# Reading an Antibody Interface on an Integrase

An arginine on the first helix of a Pseudomonadota integrase reaches between the two variable domains of our antibody Fv. The target sequence, possibly one domain of the protein, is: MKLTARQVETAKPKEKPYKLADGGGLYLLVNPNGKRYWRLKYRSLGKEKLLAIGVYPDVSLAEARSKREDAKRTLSAGNDPSLERKN

The starting design is: VH: QVQLVQSGAEVKKPGASVKVSCKASGYTDTGYYIHWVRQAPGQGLEWMGETEKGDRDATYNEKFKGKATMTRDTSTSTAYMELSSLRSEDTAVYYCTITEDYKTYFEYWGQGTLVTVSS VL: DIVMTQTPLSLSVTPGQPASISCRSSQSYEEYGVEFIVEWYLQKPGQSPKLLIYKNSNRASGVPDRFSGSGSGTGFTLKISRVEAEDVGVYYCFQSVVYPLTFGGGTKLEIK

Folding the sequences together gives this model.
């Protein structure tokens, strides 16, 4: 289910970490301490991998979506977006 | 200062199509969404859908899927909504409005475009 | 779809008297970890809608302090402490928490 910007803005911490999915492997991780992280779940060379995109609100919903599309382009070119984001 | 200026009123026959434009001016080019809102004569406001900067697919109210097509031309800061296969019940005022990732409320509205569908 | 139910459908108010408009959502989204927030818009006769209140209780720029908003969960209220002639129009509550975004049915305010 696609997220609204309002859902991201108003997400509250719970006793356990939880995820709000935007689709295409992108989700917001909401930790019990209230910190909110953008992550992208993807596959590379048959293995499931996780890209750390950034921290909300430093990275907005629109920016996180843009970074998801960038990662998809990197994968389509035969590269691993996790390796390209590491120095 | 932000302004949204819409194209002028249209009179169409059933079965035709219409393309309404919404030009944004005075706006900084940061993560924003153009929304379309319908108001049939004597009726309330109804959200139709939104487009995101960056050429993502529009998000539609399911009620208007297949009726409305929403696009943007970022080079001219103009959003478009095309209504196809017009029927008399499509007669309404159509508004554009704008949100941002951190301002998720409709502060600025276009003046509205009356589309009249009559035989 | 979230239905936003406004009551009353219309108000006729003597100038200087208070008015209150209720908006209720058909469901709460607390189980999804999100807080439900509404906006209030006023559409004066012949005009585009204008923002009055955002995020339940914050007045938009230029909105007189006789307007106030409150609420949480599924119930939200707009209050006008002293109605003036310029307040005539249709008031809409609005949610943008989940797709499709939905307006309330509107409340028409008239001067008695």
């Amino acid at each position: 289910m696609k997220l609204t910007a309002r859902q991201v803005e108003t997400a509250k911490p719970k006793e356990k970490p939880y995820k709000l999915a935007d689709g295409g492997g992108l989700y917001l991780l909401v930790n019990p301490n209230g910190k909110r992280y953008w992550r992208l779940k993807y596959r590379s060379l048959g293995k499931e991998k996780l890209l750390a995109i950034g921290v909300y609100p430093d990275v907005s919903l629109a920016e996180a979506r843009s970074k998801r599309e960038d990662a998809k382009r990197t994968l389509s070119a035969g590269n691993d977006p996790s390796l390209e984001r590491k120095n | 200062q932000v302004q949204l200026v819409q194209s002028g009123a249209e009179v169409k026959k059933p079965g035709a199509s219409v393309k309404v434009s919404c030009k944004a001016s005075g706006y900084t080019d940061t993560g924003y969404y153009i929304h379309w809102v319908r108001q049939a004569p004597g009726q309330g406001l109804e959200w139709m859908g939104e487009t995101e900067k960056g050429d993502r697919d529009a998000t539609y109210n399911e009620k208007f899927k297949g009726k409305a097509t929403m696009t943007r031309d970022t080079s001219t800061s103009t959003a478009y909504m095309e209504l196809s296969s017009l029927r008399s019940e499509d007669t309404a005022v159509y508004y554009c409005t704008i949100t941002e990732d951190y301002k998720t409320y409709f502060e600025y509205w276009g003046q509205g475009t009356l589309v009249t569908v009559s035989s | 779809d979230i239905v936003m139910t406004q009551t009353p459908l219309s108000l006729s108010v003597t100038p200087g008297q208070p008015a209150s408009i209720s908006c209720r959502s058909s469901q709460s989204y607390e189980e999804y970890g999100v807080e439900f927030i509404v906006e209030w818009y006023l559409q004066k006769p012949g005009q585009s809608p204008k923002l009055l209140i955002y995020k339940n209780s914050n007045r938009a720029s230029g909105v007189p302090d006789r307007f106030s908003g409150s609420g949480s969960g599924t119930g939200f209220t707009l209050k006008i402490s002293r109605v003036e002639a310029e307040d005539v129009g249709v008031y809409y509550c609005f949610q943008s928490v989940v797709y499709p975004l939905t307006f309330g049915g509107g409340t028409k305010l008239e001067i008695k």

Every structure and binding effect described here is computed, not measured. Numbering is sequential along each chain. Binder residues are labelled VH or VL, and each round alters the parent, the best design so far.

That arginine, target R6, starts out contacting VH T104 and VL E39, among others. CDR-H3 also covers target Y56 to A62, while CDR-L1 runs along target T10 to K14.

## Round 1: VL L101K

VL L101, in CDR-L3, only grazes target T4. Can a lysine take its place?

Prediction: The swap is strongly disfavored by the calculation. The lysine finds no lasting target contact. Contacts do not explain the loss; perhaps the leucine supports the Fv's own packing.

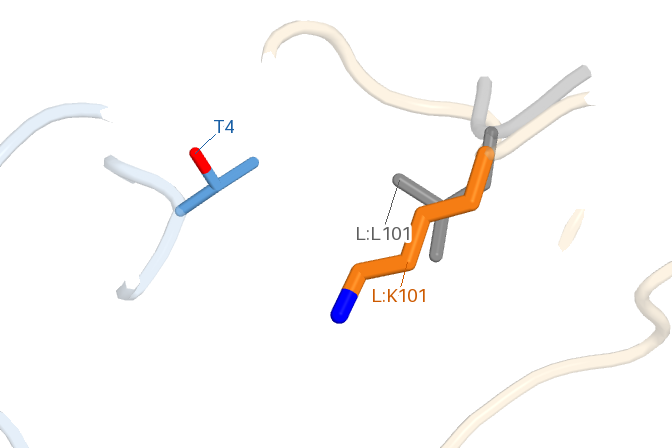
VL L101K beside target T4, with the old side chain gray, the new one orange and the target blue. Only one of the repeated predictions is pictured each time, with dashes for its possible hydrogen bonds; a bond that most other predictions lack is treated as absent in the text.

## Round 2: VH D101W + VH Y102F + VL Y99I

In CDR-H3, VH D101 hydrogen-bonds to target S60 and the A62 backbone, while VH Y102 lies against target Y56, P57 and S60, bonding to the P57 backbone. VL Y99 rests on target K2 and T4. What happens when all three become more hydrophobic?

Prediction: The combination is predicted to be severely damaging, and the complex cannot be placed reliably. Lost hydrogen bonding is a plausible cause, but no swap can be singled out.

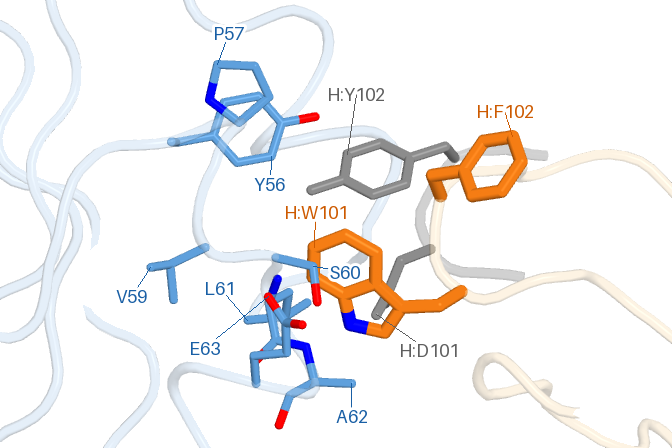
VH D101W + VH Y102F, overlaid on the parent's pose, near target Y56, P57, S60 and A62.

## Round 3: VL S96Q

VL S96, in CDR-L3, hydrogen-bonds to target R6 and, through its backbone, to target T4. Is there room for glutamine?

Prediction: Glutamine is predicted to be tolerated, without gain, so serine stays. The backbone bond survives, and packing against R6 apparently offsets the lost hydrogen bond.

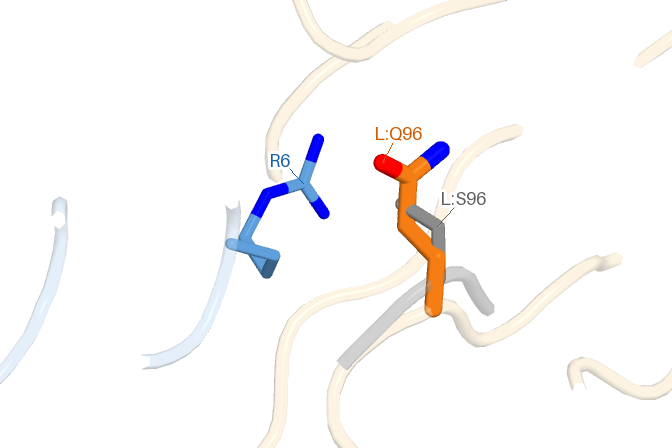
VL S96Q beside target R6.

## Round 4: VH Y105L

VH Y105, in CDR-H3, just brushes target R6. Does its ring matter?

Prediction: The calculation is indifferent, and the parent stands. Leucine is equally peripheral, suggesting that the ring contributes little, although neighboring residues lose contact with target A5 and A62.

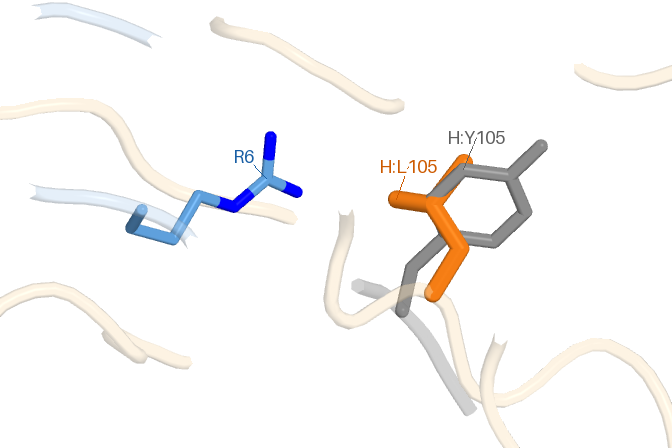
VH Y105L near target R6.

## Round 5: VL V34T

VL V34, in CDR-L1, leans on target Q7. What does a similarly shaped side chain with a hydroxyl do?

Prediction: Threonine comes out as tolerated but no better, and is not kept. It hydrogen-bonds to target T10, while VL E35 loses a backbone bond to that residue, so the changes may cancel.

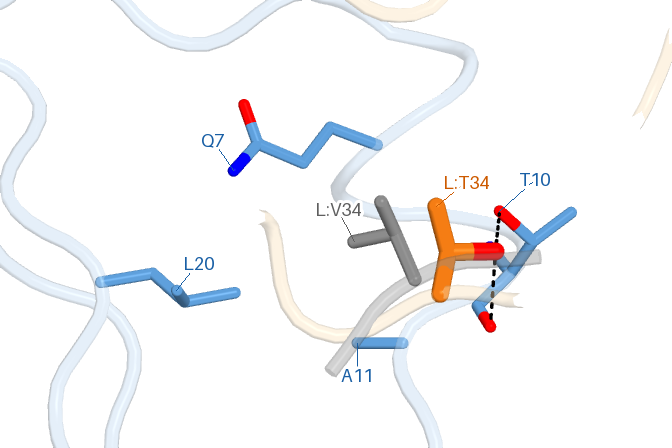
VL V34T among target Q7, T10, A11 and L20.

## Round 6: VH D101Y + VL V34I + VL E35R

VH D101 bonds to target S60 and A62, and VL V34 touches target Q7. VL E35 binds target T10 through its backbone and forms a salt bridge with target K12. How do larger side chains and a charge reversal fare?

Prediction: The calculation strongly disfavors them and yields no trustworthy complex. Arginine facing K12 could be repulsive, and tyrosine may crowd the S60 site, but these effects are not separated.

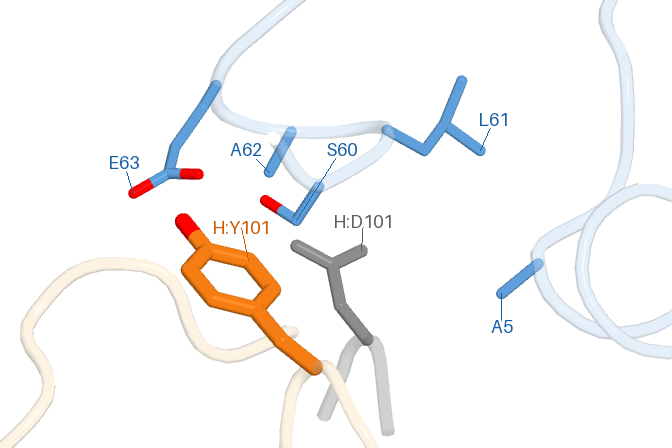
VH D101Y near target S60, L61, A62 and E63.

## Round 7: VH T59E + VL E31L + VL E39Y

VH T59, in CDR-H2, hydrogen-bonds to target K2. In CDR-L1, the VL E31 backbone bonds to target K14, and VL E39 pairs with target R6. Can we trade two acids here for one there?

Prediction: This trade is predicted to be highly damaging, leaving the binding arrangement uncertain. Removing R6's charge partner is one suspect among the three swaps.

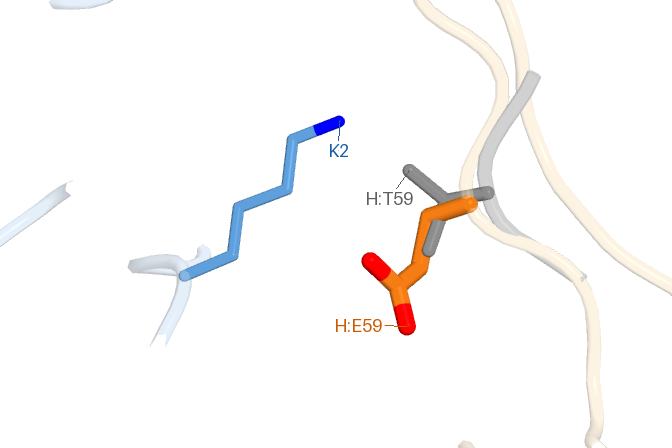
VH T59E, overlaid on the parent's pose, beside target K2.

## Round 8: VH D101M + VL G33I + VL E35W

The backbone of VL G33, in CDR-L1, bonds to target K12 and Y18. VL E35 pairs with target K12, and VH D101 bonds to target S60. Will hydrophobic side chains serve here?

Prediction: They are heavily disfavored by the calculation, with no dependable docking. Every variant replacing VH D101 has fared badly, which suggests that it matters, though it is never changed alone.

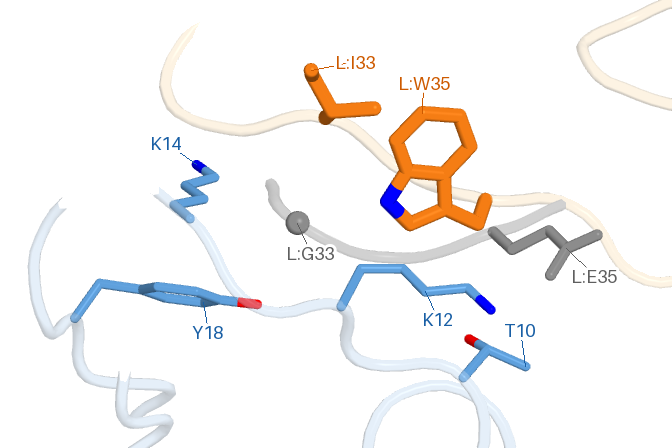
VL G33I + VL E35W, overlaid on the parent's pose, near target T10, K12, K14 and Y18.

## Round 9: VH T104P

VH T104, in CDR-H3, sits against target A5 and hydrogen-bonds to target R6 through both backbone and side chain. What does proline do here?

Prediction: Proline is predicted to be advantageous, and this design becomes the parent. The hydrogen bonds to R6 disappear, but the ring packs against both A5 and R6, and VH Y33 gains a bond to target R65. Proline restricts the backbone, so it may hold the loop in a shape that suits this helix.

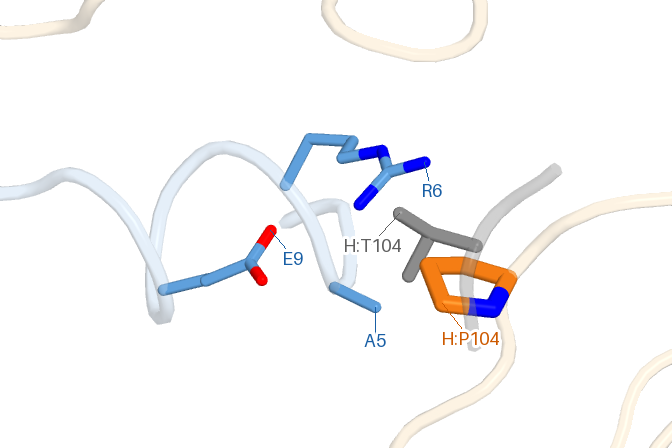
VH T104P with target A5, R6 and E9.

## Round 10: VH Y102R + VL G33N + VL I37Y

VH Y102 now lies on target Y56 and S60, bonding to the P57 and S60 backbones. In CDR-L1, VL G33 bonds to the target K12 backbone, and VL I37 touches target R6. What follows from changing both loops?

Prediction: The set is predicted to be tolerated, with no advantage, and is not adopted. The arginine merely rests on target P57. The asparagine keeps the backbone bond and reaches target K14 and Y18, while the tyrosine covers target R6 and T10. Gains and losses may balance.

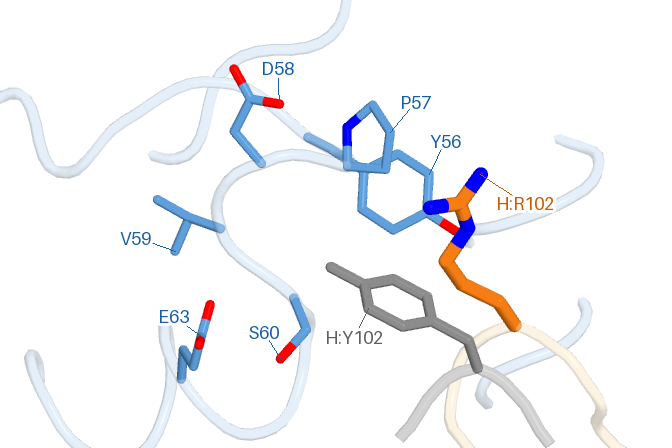
VH Y102R near target Y56, P57, S60 and E63.

## Round 11: VL I37Y

VL I37 rests against target R6. What does tyrosine do on its own?

Prediction: The calculation finds little difference, so isoleucine remains. The ring settles on target T10 instead of R6, apparently an even exchange.

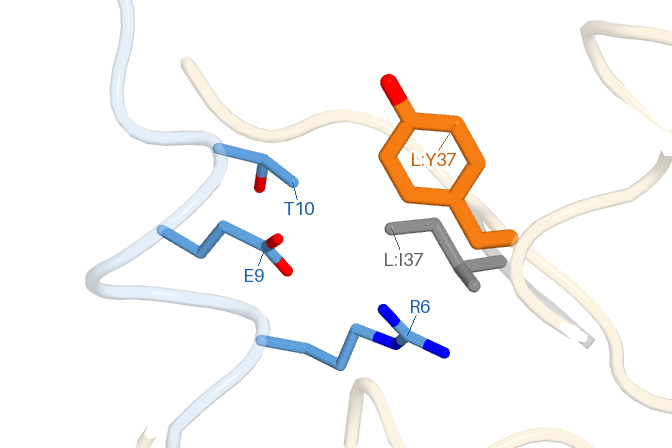
VL I37Y with target R6, E9 and T10.

## Round 12: VH T99E + VH Y102R + VH Y105G

Within CDR-H3, VH T99 has no persistent target contact, VH Y102 covers target Y56 and S60, and VH Y105 skims target R6. How does the loop respond to an acid, a base and a glycine?

Prediction: The trio is favored by the calculation and joins VH P104 in the new parent. VH E99 forms a salt bridge with target R6, while VL E39 loses its own. The backbones of VH E100 and D101 also engage R6. VH R102 now pairs with target E63 and bonds to the P57 and D58 backbones.

Charge complementarity is a likely reason, and the glycine, which makes no stable contact, may let the loop resettle. No swap earns the credit alone: the same arginine made no salt bridge in round 10.

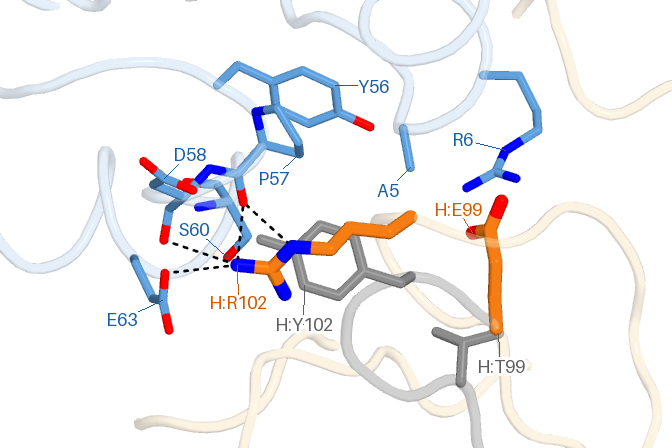
VH Y102R + VH T99E with target R6, P57, D58 and E63.

## Round 13: VL V97I

VL V97, in CDR-L3, bonds through its backbone to target T4 and Q7. Does an extra carbon matter?

Prediction: Isoleucine is predicted to be tolerated, no more, so valine stays. It keeps those bonds and adds packing on target R6, suggesting that the backbone does the main work.

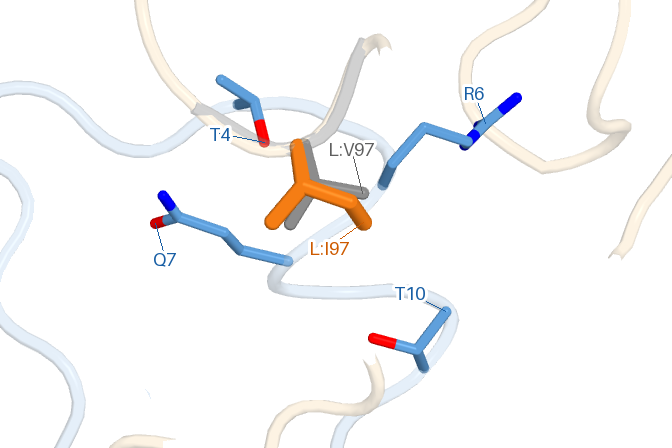
VL V97I among target T4, R6, Q7 and T10.

## Round 14: VL S96G

In this parent, VL S96 makes only glancing contact with target T4 and R6. Does it need a side chain?

Prediction: The calculation disfavors glycine, and the swap is dropped. Local contact stays slight, but VH E100 and D101 lose their backbone bonds to R6 as VL E39 regains its salt bridge. Since glutamine was tolerated earlier, having a side chain may help organize this pocket.

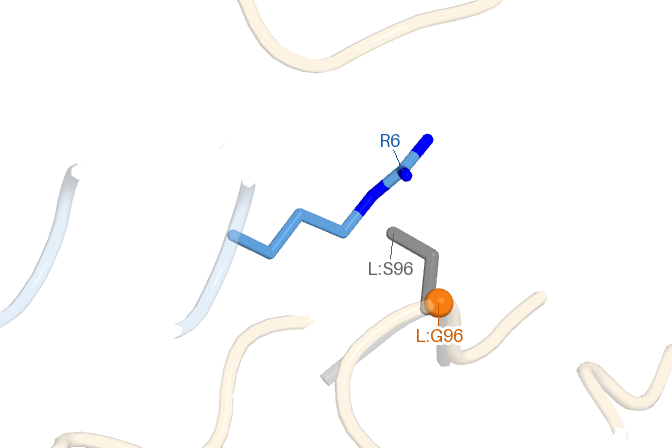
VL S96G near target R6.

## Round 15: VH G31Y + VH R56G + VL G33Y

VH G31, in CDR-H1, lightly touches target S60 and A62. VH R56, in CDR-H2, lies against target R65, and the VL G33 backbone binds target K12 and Y18. What comes of adding two rings and removing an arginine?

Prediction: The combination is predicted to be damaging and is set aside. VH Y31 packs on target A62 and E63, and VL Y33 on target K14 and Y18. However, VH G56 loses R65, VL E35 loses its salt bridge, and CDR-L1's earlier packing on target Y18 and L20 goes. These losses may outweigh the gains.

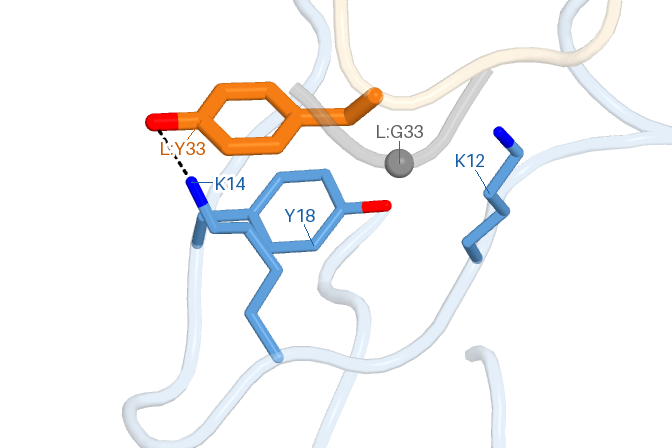
VL G33Y with target K12, K14 and Y18.

## Round 16: VH A58T

VH A58, in CDR-H2, has no regular contact with the target. What does threonine change?

Prediction: Threonine is disfavored by the calculation, so alanine stays. It scarcely reaches target K2, and the contacts leave the decline unexplained.

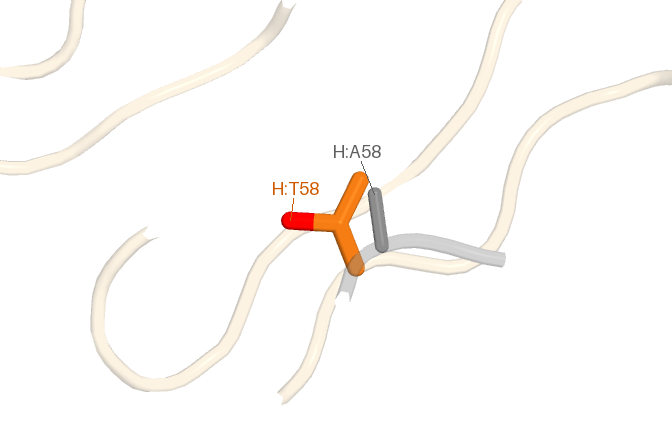
VH A58T, with no target residue close enough to draw.

## Round 17: VL E35G

VL E35 packs against target T10, bonds to it through the backbone, and pairs with target K12. Is the backbone enough?

Prediction: Removing the side chain is predicted to be damaging, and glutamate is retained. Glycine still bonds to T10, but the salt bridge is gone, and VL Y32 and V34 lose target Y18 and L20. The glutamate probably supplies both charge pairing and loop positioning.

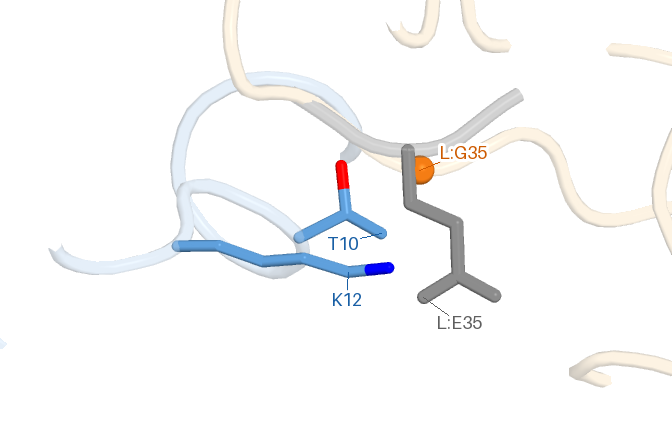
VL E35G beside target T10 and K12.

## Round 18: VL V98G

VL V98, in CDR-L3, sits at the fringe of target T4 and Q7. Is it dispensable?

Prediction: The calculation disfavors its removal, leaving the parent in place. Glycine is just as peripheral, yet CDR-H3 loses contacts with target R6, E9 and P57. A looser CDR-L3 may shift the whole fit.

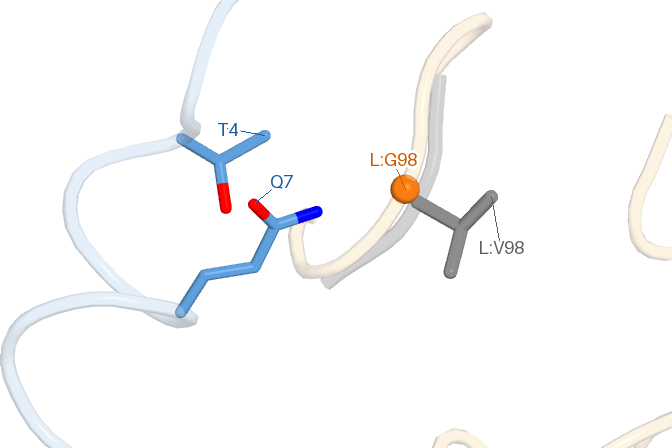
VL V98G near target T4 and Q7.

## What this target wants

The best design comes from round 12. It carries VH T99E + Y102R + T104P + Y105G with VL unchanged, has a confidently modelled interface, and is predicted to be far better than the start.

Its sequence is: VH: QVQLVQSGAEVKKPGASVKVSCKASGYTDTGYYIHWVRQAPGQGLEWMGETEKGDRDATYNEKFKGKATMTRDTSTSTAYMELSSLRSEDTAVYYCTIEEDRKPGFEYWGQGTLVTVSS VL: DIVMTQTPLSLSVTPGQPASISCRSSQSYEEYGVEFIVEWYLQKPGQSPKLLIYKNSNRASGVPDRFSGSGSGTGFTLKISRVEAEDVGVYYCFQSVVYPLTFGGGTKLEIK

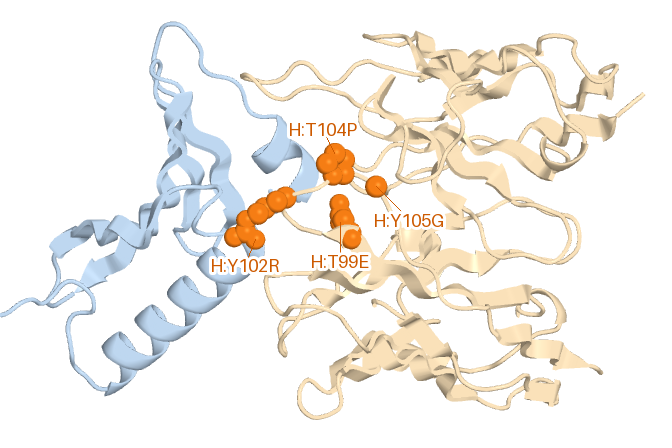
The final complex, with the target pale blue, the binder pale orange and side chains that differ from the start as orange spheres.

The predictions favor surrounding target R6 with CDR-H3: an acid at VH 99, backbone hydrogen bonds from the following residues, and proline at VH 104. Around target P57 to E63, they favor aspartate at VH 101 and arginine at VH 102. Only the proline's benefit is isolated; VH E99, R102 and G105 are supported as a set.

In CDR-L1, they favor an acid at VL 35 facing target K12, with backbone bonds along target T10 and K12. VH E52 pairing with target R65, VL K55 pairing with target E9, and VL Y99 resting on target T4 also persist, though none is tested alone.

Extra bulk at VL 37, 96 or 97 brings no predicted gain. The calculation argues against replacing several polar contacts with hydrophobic side chains at once, and against glycine at VL 35, 96 or 98. It also disfavors lysine at VL 101 and threonine at VH 58, so a position with little target contact is not necessarily free to change.